The design is an antibody Fv directed at a lysozyme inhibitor LprI N-terminal domain-containing protein from Kingella denitrificans. All structures and binding outcomes described here come from computation, not from experiment.

Target sequence: MKKYFISMMLLPALAMADGGELARCEQTFRDNMDIMAFPMYCTQNPTTPAQDAALQRHLEALNRCEAFAKRLPQTQYNQMMARLDAYVKPAALKVRALSDRPQEFQQYCTEQLGKAARLLQKY

Starting design: VH: EVQLVESGGGLVQPGGSLRLSCAASGFDIDFYFMSWVRQAPGKGLEWVANIGLGGGKKYYLDSLKGRFTISRDNAKNSLYLQMNSLRAEDTAVYYCARDPLFLFLSKNPWGQGTLVTVSS VL: DIQMTQSPSSLSASVGDRVTITCRASQGILLFLAWYQQKPGKAPKLLLYAASNLDSGVPSRFSGSGSGTDFTLTISSLQPEDFATYYCQQYLTYPYTFGQGTKVEIK

Folding the sequences together gives this model.
Amino acid sequence: MKKYFISMMLLPALAMADGGELARCEQTFRDNMDIMAFPMYCTQNPTTPAQDAALQRHLEALNRCEAFAKRLPQTQYNQMMARLDAYVKPAALKVRALSDRPQEFQQYCTEQLGKAARLLQKY
Amino acid sequence: EVQLVESGGGLVQPGGSLRLSCAASGFDIDFYFMSWVRQAPGKGLEWVANIGLGGGKKYYLDSLKGRFTISRDNAKNSLYLQMNSLRAEDTAVYYCARDPLFLFLSKNPWGQGTLVTVSS
Amino acid sequence: DIQMTQSPSSLSASVGDRVTITCRASQGILLFLAWYQQKPGKAPKLLLYAASNLDSGVPSRFSGSGSGTDFTLTISSLQPEDFATYYCQQYLTYPYTFGQGTKVEIK
Repeated sequence: MKKYFISMMLLPALAMADGGELARCEQTFRDNMDIMAFPMYCTQNPTTPAQDAALQRHLEALNRCEAFAKRLPQTQYNQMMARLDAYVKPAALKVRALSDRPQEFQQYCTEQLGKAARLLQKY
Repeated sequence: EVQLVESGGGLVQPGGSLRLSCAASGFDIDFYFMSWVRQAPGKGLEWVANIGLGGGKKYYLDSLKGRFTISRDNAKNSLYLQMNSLRAEDTAVYYCARDPLFLFLSKNPWGQGTLVTVSS
Repeated sequence: DIQMTQSPSSLSASVGDRVTITCRASQGILLFLAWYQQKPGKAPKLLLYAASNLDSGVPSRFSGSGSGTDFTLTISSLQPEDFATYYCQQYLTYPYTFGQGTKVEIK
């Protein structure tokens, strides 16, 4: 039991995705929703040229995380996708509910564009 | 499993109107930016229009603005393109597709296309 | 509008050859570039997105590189099923624009 368990722990660790990298990449995919996707409700160009260097680094991080995600065991990939979906759907429904409320929509856009700028700064 | 199916193409006279439909299955279009792309016979691909999440902002190729209207019906999980004042140069196969901006971790399905022929 | 220029417009190659197609944007598009394959009478099929990421189910002989204005699609060992027209697309800003296409013919 002990010897088999230790061997199984090492084998799964070598074959399994890095749990820290999974969390980091899932956050990077969430950041992409807040930096790029959600602000596009408000503007066609959610970033400015002054932000191009940070945006480039964010896109490079996304590319690394996509490569990592392709190597995930199918179960972990499906679970990550479900968590990302659960993050995206409520935000999309909130914006949809604001479409008939111009002042609330404008406040959402001010807040969301500000959030995008702050998130992008960490890259 | 994820599919887009276009319909509503056909032969129409110049100055006429046509409404294209795109039925989605295997995903909810309410959560994606959706696009129409066209291809004239023997020519390359041309982006036509985009519609944002929840029926939000709509974007058009400048030359088509005012003549074409993109819309969606989320209850029917369907995308539409209303084409008015049609011209011979609008003759093309019209495809619907999800906007590539959201490609990370997702497939990018295209429909099979529907042919629009504008001819006298 | 951002103009996308592909080179070459067409090429002929043998099975097993390494094929390279280039795409140049008229202004910087960061990594917002997609590559599509289209066979006669069929819808376009996404090959790569974000310049270098393979779409699900795309063979590993396809690869992409580049950023900013200059991008490359490479087929490392051409197969008979790779006979098609290839398009690049920028998706940084509307209107999205495609290259004019590159037709790959098998000798």

Heavy- and light-chain residues carry the prefixes H: and L:, and target residues carry none. Numbering is sequential along each chain.

The Fv sits on a largely helical surface. CDR-H3 supplies a hydrophobic centre: H:Leu101 and H:Phe102 cover Met33, Met36, Ala37 and Met40, H:Phe104 meets Leu62, and H:Leu105 lies against Phe29 and Met81. CDR-L1 extends this patch over Leu55 and Leu59. Around it, H:Asp30 forms a salt bridge with Arg96, while CDR-L2 and neighbouring L:Tyr49 hydrogen-bond to Asn63, Glu66 and Lys70.

## Variant 1: two tyrosines

H:p.Tyr59Arg + L:p.Tyr49Trp is predicted to bind much worse, so the starting sequence remains the working design. H:Tyr59 normally rests against Gln44, and L:Tyr49 hydrogen-bonds to Glu66. Tryptophan lacks that hydroxyl and needs more room, while arginine replaces a ring with a flexible charge. The variant has no reliable placement on the target, and neither mutation can be singled out.

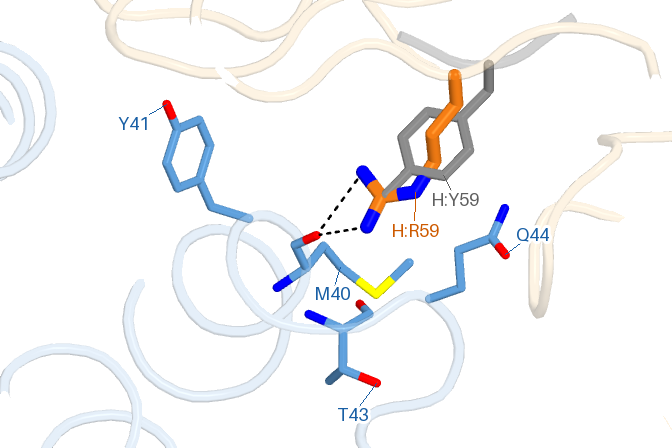
H:p.Tyr59Arg near target Tyr41, Thr43 and Gln44, with the old side chain gray, the new one orange and target residues blue. Each close-up shows one of several predicted models, with close polar atoms joined by dashes; the text goes by what most predictions agree on, which may be fewer bonds.

## Variant 2: rings for leucines

With H:p.Leu105Phe + L:p.Leu31Tyr, predicted binding is greatly reduced, and the pair is dropped. H:Leu105 fits against Phe29 and Met81 while its backbone bonds to Glu66 and Tyr77; L:Leu31 touches Leu59 and Glu60. Rigid rings may crowd either site, but the modelled complex is too uncertain to show which.

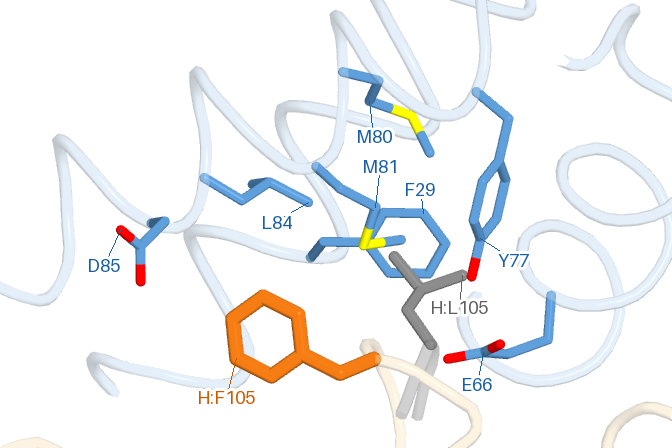
H:p.Leu105Phe among target Phe29, Glu66, Tyr77 and Met81.

## Variant 3: two phenylalanines

H:p.Phe33Gly + H:p.Phe102Val is predicted to be neutral and is not kept. H:Phe33 contacts Met40, and H:Phe102 contacts Met33 and Ala37; neither smaller replacement keeps a steady hold, although L:Asn53 settles closer against Asn63. These two rings apparently contribute less than their contacts suggest.

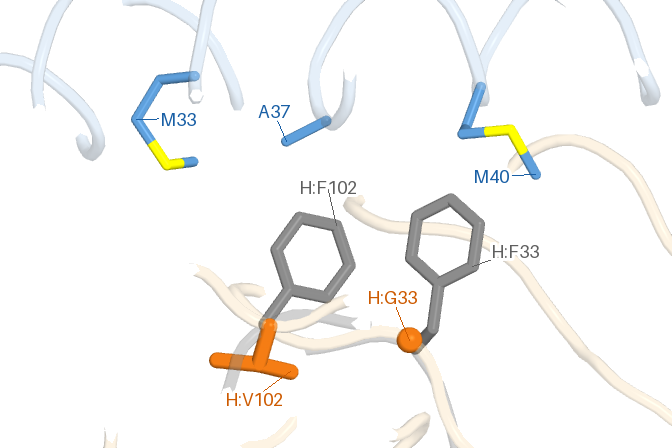
H:p.Phe102Val and H:p.Phe33Gly beside target Met33, Ala37 and Met40.

## Variant 4: light position 31

L:p.Leu31Phe alone is predicted to be strongly deleterious, and leucine stays. The original side chain lies against Leu59 and Glu60, whereas the mutant cannot be docked with confidence. Both residues are hydrophobic, so shape is the likely problem. An aromatic ring here could also be enough to account for variant 2.

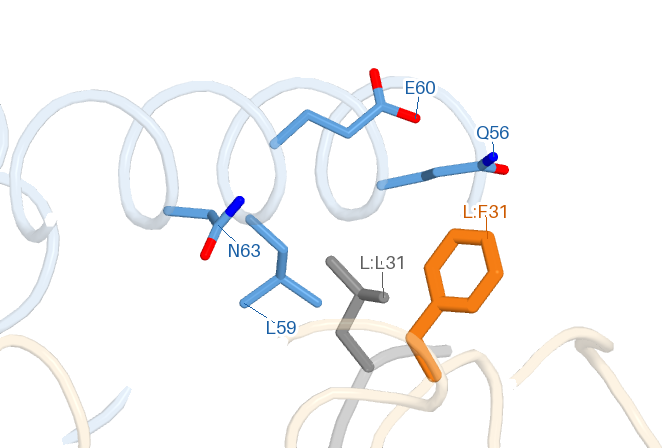
L:p.Leu31Phe near target Gln56, Leu59, Glu60 and Asn63.

## Variant 5: a glycine and a serine

H:p.Gly56Arg + H:p.Ser106Tyr is predicted to bind better and becomes the working design. Neither original residue makes steady contact. H:Arg56 now reaches Ser99 and Phe105 and hydrogen-bonds to the Ser99 backbone, while H:Tyr106 lays its ring on Met81 and bonds to Asp85. Nearby H:Lys57 also picks up Tyr41 and Cys42. Both mutations plausibly help by enlarging the interface, though their shares cannot be separated.

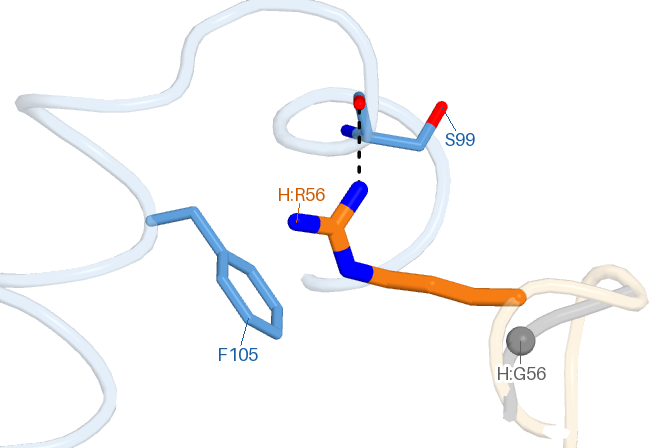
H:p.Gly56Arg with target Ser99 and Phe105.

## Variant 6: CDR-H1 and CDR-H2

Predicted binding is reduced by H:p.Asp28Glu + H:p.Gly54Leu, so the working design stands. Both positions start without steady contacts. H:Glu28 only grazes Lys89, while H:Leu54 meets Val95, Arg96, Ser99 and Phe105. Meanwhile H:Arg56 loses Phe105, and H:Lys57 loses Tyr41 and Cys42. The leucine may gain its contacts at its neighbours' expense.

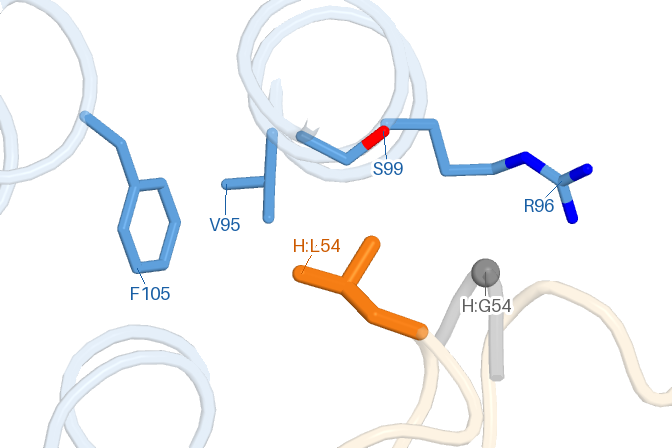
H:p.Gly54Leu against target Val95, Arg96, Ser99 and Phe105.

## Variant 7: a leucine and two tyrosines

H:p.Leu105Asn + L:p.Tyr49Phe + L:p.Tyr94His is predicted to bind much worse and is discarded. Asparagine puts a polar amide where leucine meets Phe29, Met80 and Met81. Phenylalanine removes the hydroxyl available to Glu66, and histidine shrinks the ring lying on Met40 and Gln44. Any of these could matter, and no dependable binding geometry emerges to distinguish them.

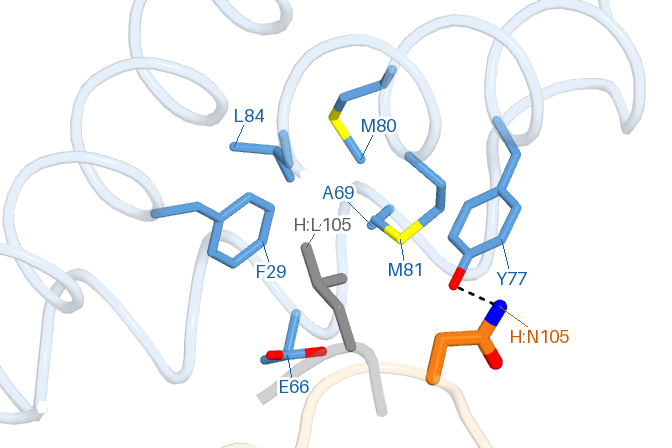
H:p.Leu105Asn among target Phe29, Tyr77, Met80 and Met81.

## Variant 8: heavy 28 and 54, light 92

H:p.Asp28Glu + H:p.Gly54Leu + L:p.Leu92Arg is predicted to be beneficial, and all three mutations are carried forward. L:Leu92 has no steady partner, but arginine forms a salt bridge with Asp52. H:Leu54 now lies against Tyr41 and Ser99, and H:Glu28 stays free. H:Lys57 again loses Tyr41 and Cys42, and H:Phe102 loses Met33. The arginine is the only difference from variant 6, so it accounts for the reversal, probably through the new charge pair.

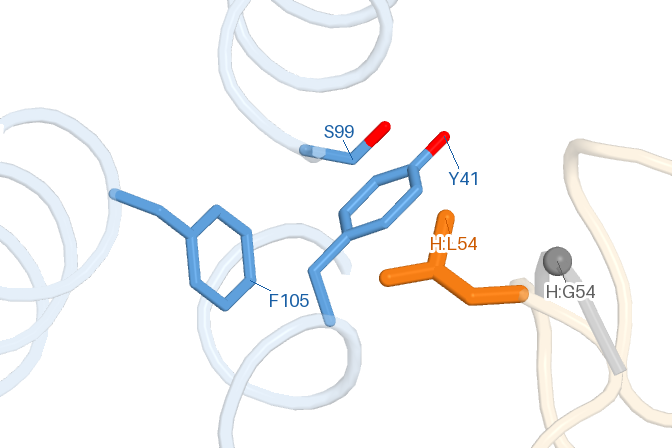
H:p.Gly54Leu near target Tyr41, Ser99 and Phe105, with the previous binder laid onto the new pose.

## Variant 9: heavy 53, light 49 and 92

H:p.Leu53Ala + L:p.Tyr49Met + L:p.Arg92Gln is predicted to bind worse and is set aside. Alanine still touches Tyr41, but methionine gives up the Glu66 hydrogen bond and only brushes Asn63. Neutral glutamine loses the Asp52 salt bridge, and L:Asn53 shifts its hydrogen bond from Asn63 to Lys70. Losing both acidic partners is a plausible cause.

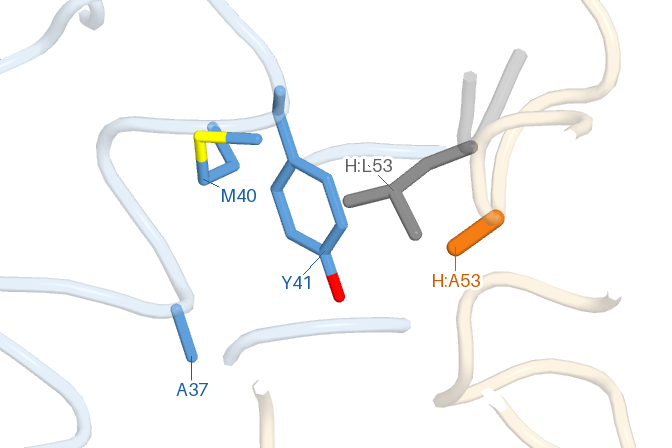
H:p.Leu53Ala beside target Ala37, Met40 and Tyr41.

## Variant 10: heavy 30, light 30 and 53

For H:p.Asp30Gly + L:p.Leu30Trp + L:p.Asn53Thr, predicted binding is sharply reduced, and none is retained. Glycine removes the salt bridge to Arg96. Tryptophan keeps the leucine's contacts with Asp52 and Leu55 and adds a hydrogen bond to Asp52, while threonine preserves the bond to Asn63. Elsewhere, the H:Leu105 backbone lets go of Glu66. The missing charge pair and disturbed CDR-H3 may outweigh the gains.

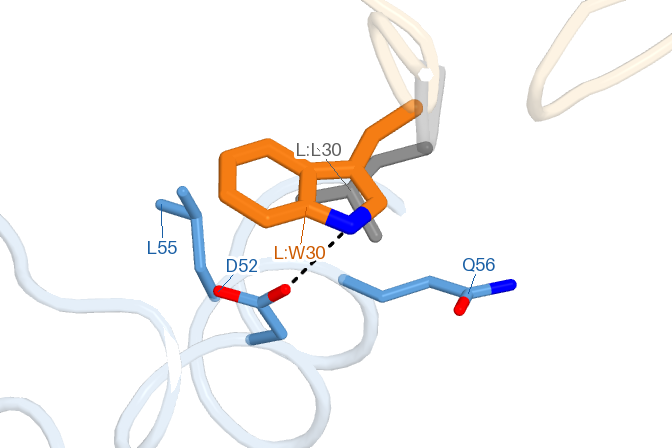
L:p.Leu30Trp with target Asp52, Leu55 and Gln56.

## Variant 11: heavy 30 and 102, light 92

H:p.Asp30Gln + H:p.Phe102Tyr + L:p.Arg92Phe is predicted to be deleterious, leaving the working design in place. Glutamine reduces the Arg96 salt bridge to a hydrogen bond, and L:Phe92 no longer engages Asp52. H:Tyr102 touches Met33 instead of Ala37 and Met40, and H:Leu105 loses its backbone bonds to Glu66 and Tyr77. The result fits a role for both charge pairs without isolating either.

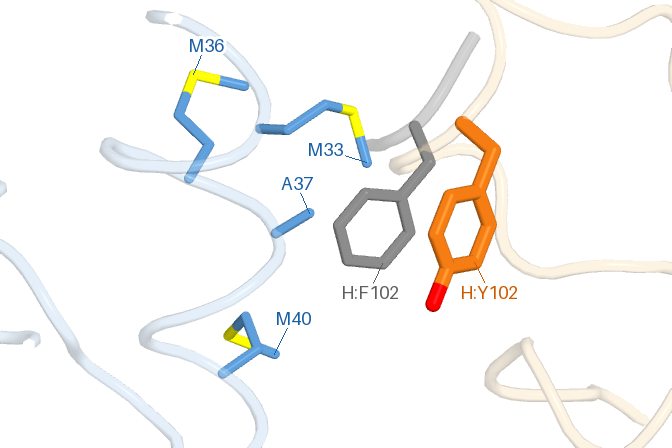
H:p.Phe102Tyr near target Met33, Met36, Ala37 and Met40.

## Variant 12: heavy position 33

Predicted binding is improved by H:p.Phe33Met, which joins the working design. Methionine keeps the Met40 contact and also reaches Gln44. H:Asn50 gains a hydrogen bond to Gln44, and H:Arg56 a salt bridge with Asp100. Since variant 3 tolerates glycine here, the benefit may come less from burying this side chain than from letting its neighbours settle once the rigid ring is gone.

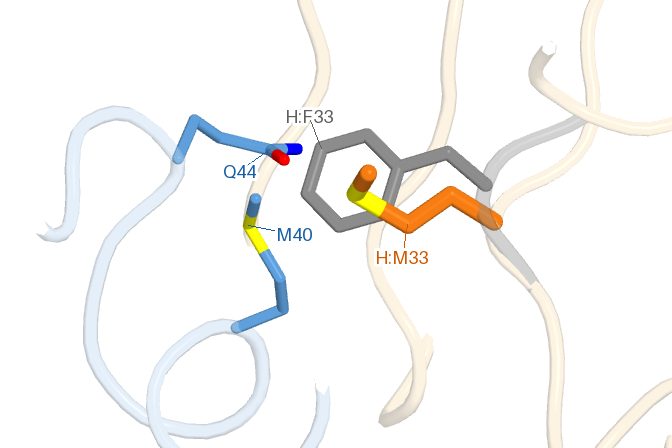
H:p.Phe33Met beside target Met40 and Gln44.

## Variant 13: heavy 53 and 56, light 31

H:p.Leu53Met + H:p.Arg56Glu + L:p.Leu31His is predicted to bind far worse and is dropped. Methionine keeps Tyr41 and trades Met40 for Ala37. Reversing the charge at H:56 removes the contacts with Ser99 and Asp100, and the latter would be expected to repel glutamate. L:His31 leaves Leu59 and Glu60 for Gln56. Either of the last two changes could dominate, and the histidine echoes the earlier results for rings at L:31.

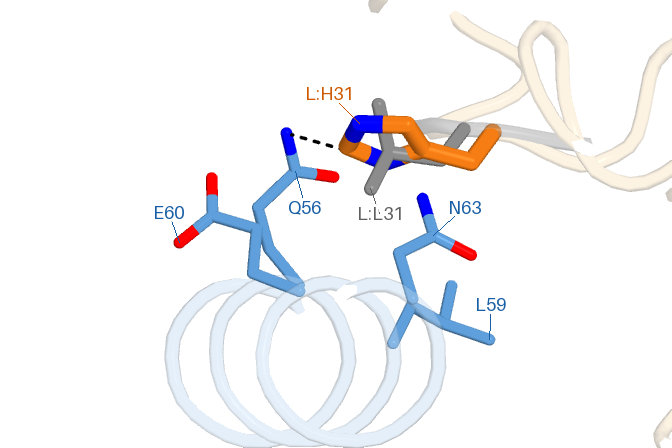
L:p.Leu31His near target Gln56, Leu59 and Glu60.

## Variant 14: heavy 33, 102 and 104

With H:p.Met33Leu + H:p.Phe102Met + H:p.Phe104Tyr, predicted binding is essentially unchanged, and the working design stays. H:Leu33 keeps Met40 but not Gln44, and H:Met102 covers Ala37 and Met40 as phenylalanine does. H:Tyr104 retains Leu62, exchanges Leu59 for Glu66 and hydrogen-bonds to Asn63. These sites seem to accept similar side chains, though small effects could cancel.

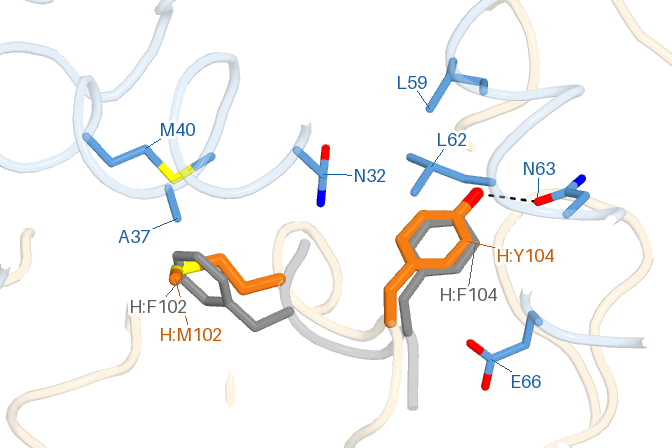
H:p.Phe104Tyr and H:p.Phe102Met with target Ala37, Met40, Leu62, Asn63 and Glu66.

## Variant 15: heavy 30, 54 and 108

H:p.Asp30Glu + H:p.Leu54Val + H:p.Asn108Arg is predicted to be neutral and is not adopted. Glutamate preserves the Arg96 salt bridge, suggesting that charge matters more than length there. Valine keeps Arg96 and Ser99 but falls short of Tyr41 and Phe105, and H:108 makes no steady contact in either form. H:Arg56 loses Asp100, perhaps offset by gains such as a bond from the H:Phe102 backbone to Asn32.

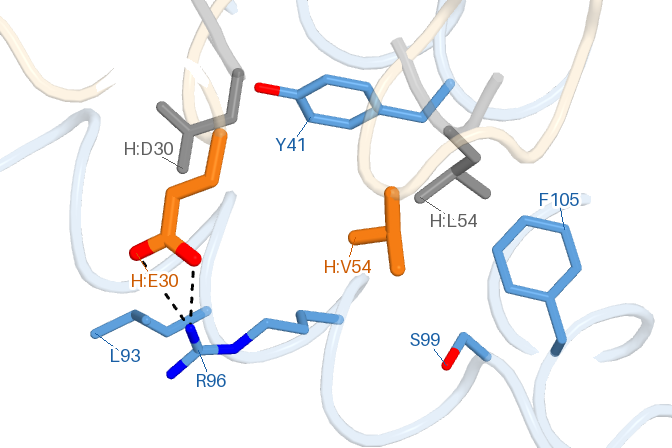
H:p.Leu54Val and H:p.Asp30Glu near target Tyr41, Arg96, Ser99 and Phe105.

## Variant 16: heavy 57 and 108, light 55

H:p.Lys57Tyr + H:p.Asn108His + L:p.Asp55Glu is predicted to bind better and takes over as the working design. Where lysine lies along Thr43 and Gln44, tyrosine rests on Cys42 and Thr43 and hydrogen-bonds to the Cys42 backbone. H:Phe102 gains Asn32 and Met36, and H:Phe104 gains Phe29, although H:Arg56 releases Ser99 and H:Asn50 releases Gln44. The tyrosine is the only new residue in steady contact, but indirect effects of the other two remain possible.

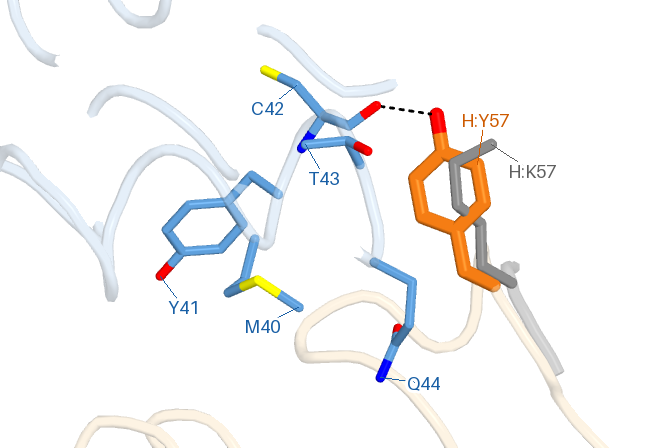
H:p.Lys57Tyr beside target Cys42, Thr43 and Gln44.

## Variant 17: heavy 57 and 106

H:p.Tyr57His + H:p.Tyr106Thr leaves predicted binding about the same and is not carried forward. Histidine keeps Cys42 and Thr43 without the backbone bond, and threonine loses Met81 and Asp85. H:Leu105 also loses its bond to Tyr77. H:Arg56 regains Ser99 and Asp100, which may compensate, so neither tyrosine looks indispensable.

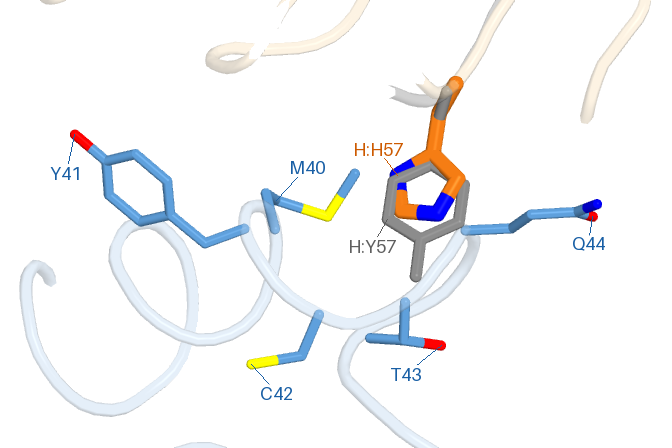
H:p.Tyr57His near target Cys42, Thr43 and Gln44.

## The final design

Variant 16 is the best overall. It has a confidently modelled interface and is predicted to bind far better than the start. It carries H:p.Asp28Glu + H:p.Phe33Met + H:p.Gly54Leu + H:p.Gly56Arg + H:p.Lys57Tyr + H:p.Ser106Tyr + H:p.Asn108His + L:p.Asp55Glu + L:p.Leu92Arg.

Final sequence: VH: EVQLVESGGGLVQPGGSLRLSCAASGFEIDFYMMSWVRQAPGKGLEWVANIGLLGRYKYYLDSLKGRFTISRDNAKNSLYLQMNSLRAEDTAVYYCARDPLFLFLYKHPWGQGTLVTVSS VL: DIQMTQSPSSLSASVGDRVTITCRASQGILLFLAWYQQKPGKAPKLLLYAASNLESGVPSRFSGSGSGTDFTLTISSLQPEDFATYYCQQYRTYPYTFGQGTKVEIK

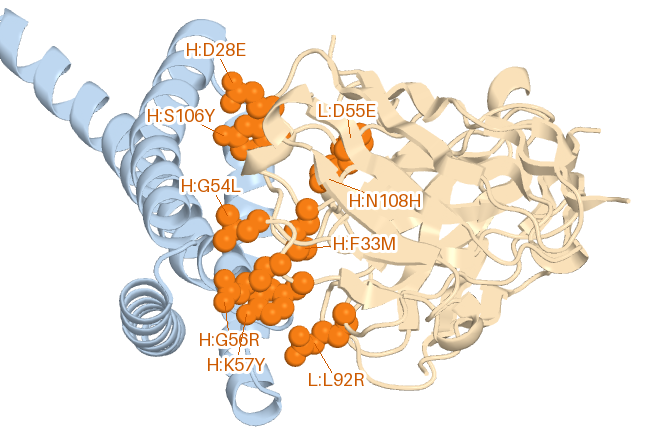
The final complex, with the target pale blue, the binder pale orange and side chains that differ from the start as orange spheres.

## What the target wants

The predictions favor a close-fitting hydrophobic centre. Leucine at L:31 against Leu59 is the clearest case. Leucine at H:105, against Phe29, Met80 and Met81, is also worth keeping, though it is only ever changed alongside other residues. Around Met40, H:33 does better with methionine than phenylalanine, while H:102 and H:104 appear to tolerate related side chains.

At the edges, the predictions favor complementary polar groups: arginine at L:92 for Asp52, an acid at H:30 for Arg96, and tyrosine at L:49 for Glu66. Arginine at H:56 and tyrosines at H:57 and H:106 belong to combinations with improved predicted binding, but their individual value is less certain.

The changes to avoid are rings at L:31 and, on evidence from combined mutations, an acid at H:56, replacement of H:Leu105 or L:Tyr49, and neutralizing the partners of Asp52 or Arg96. Added bulk appears useful only when the surrounding contacts survive it or are compensated.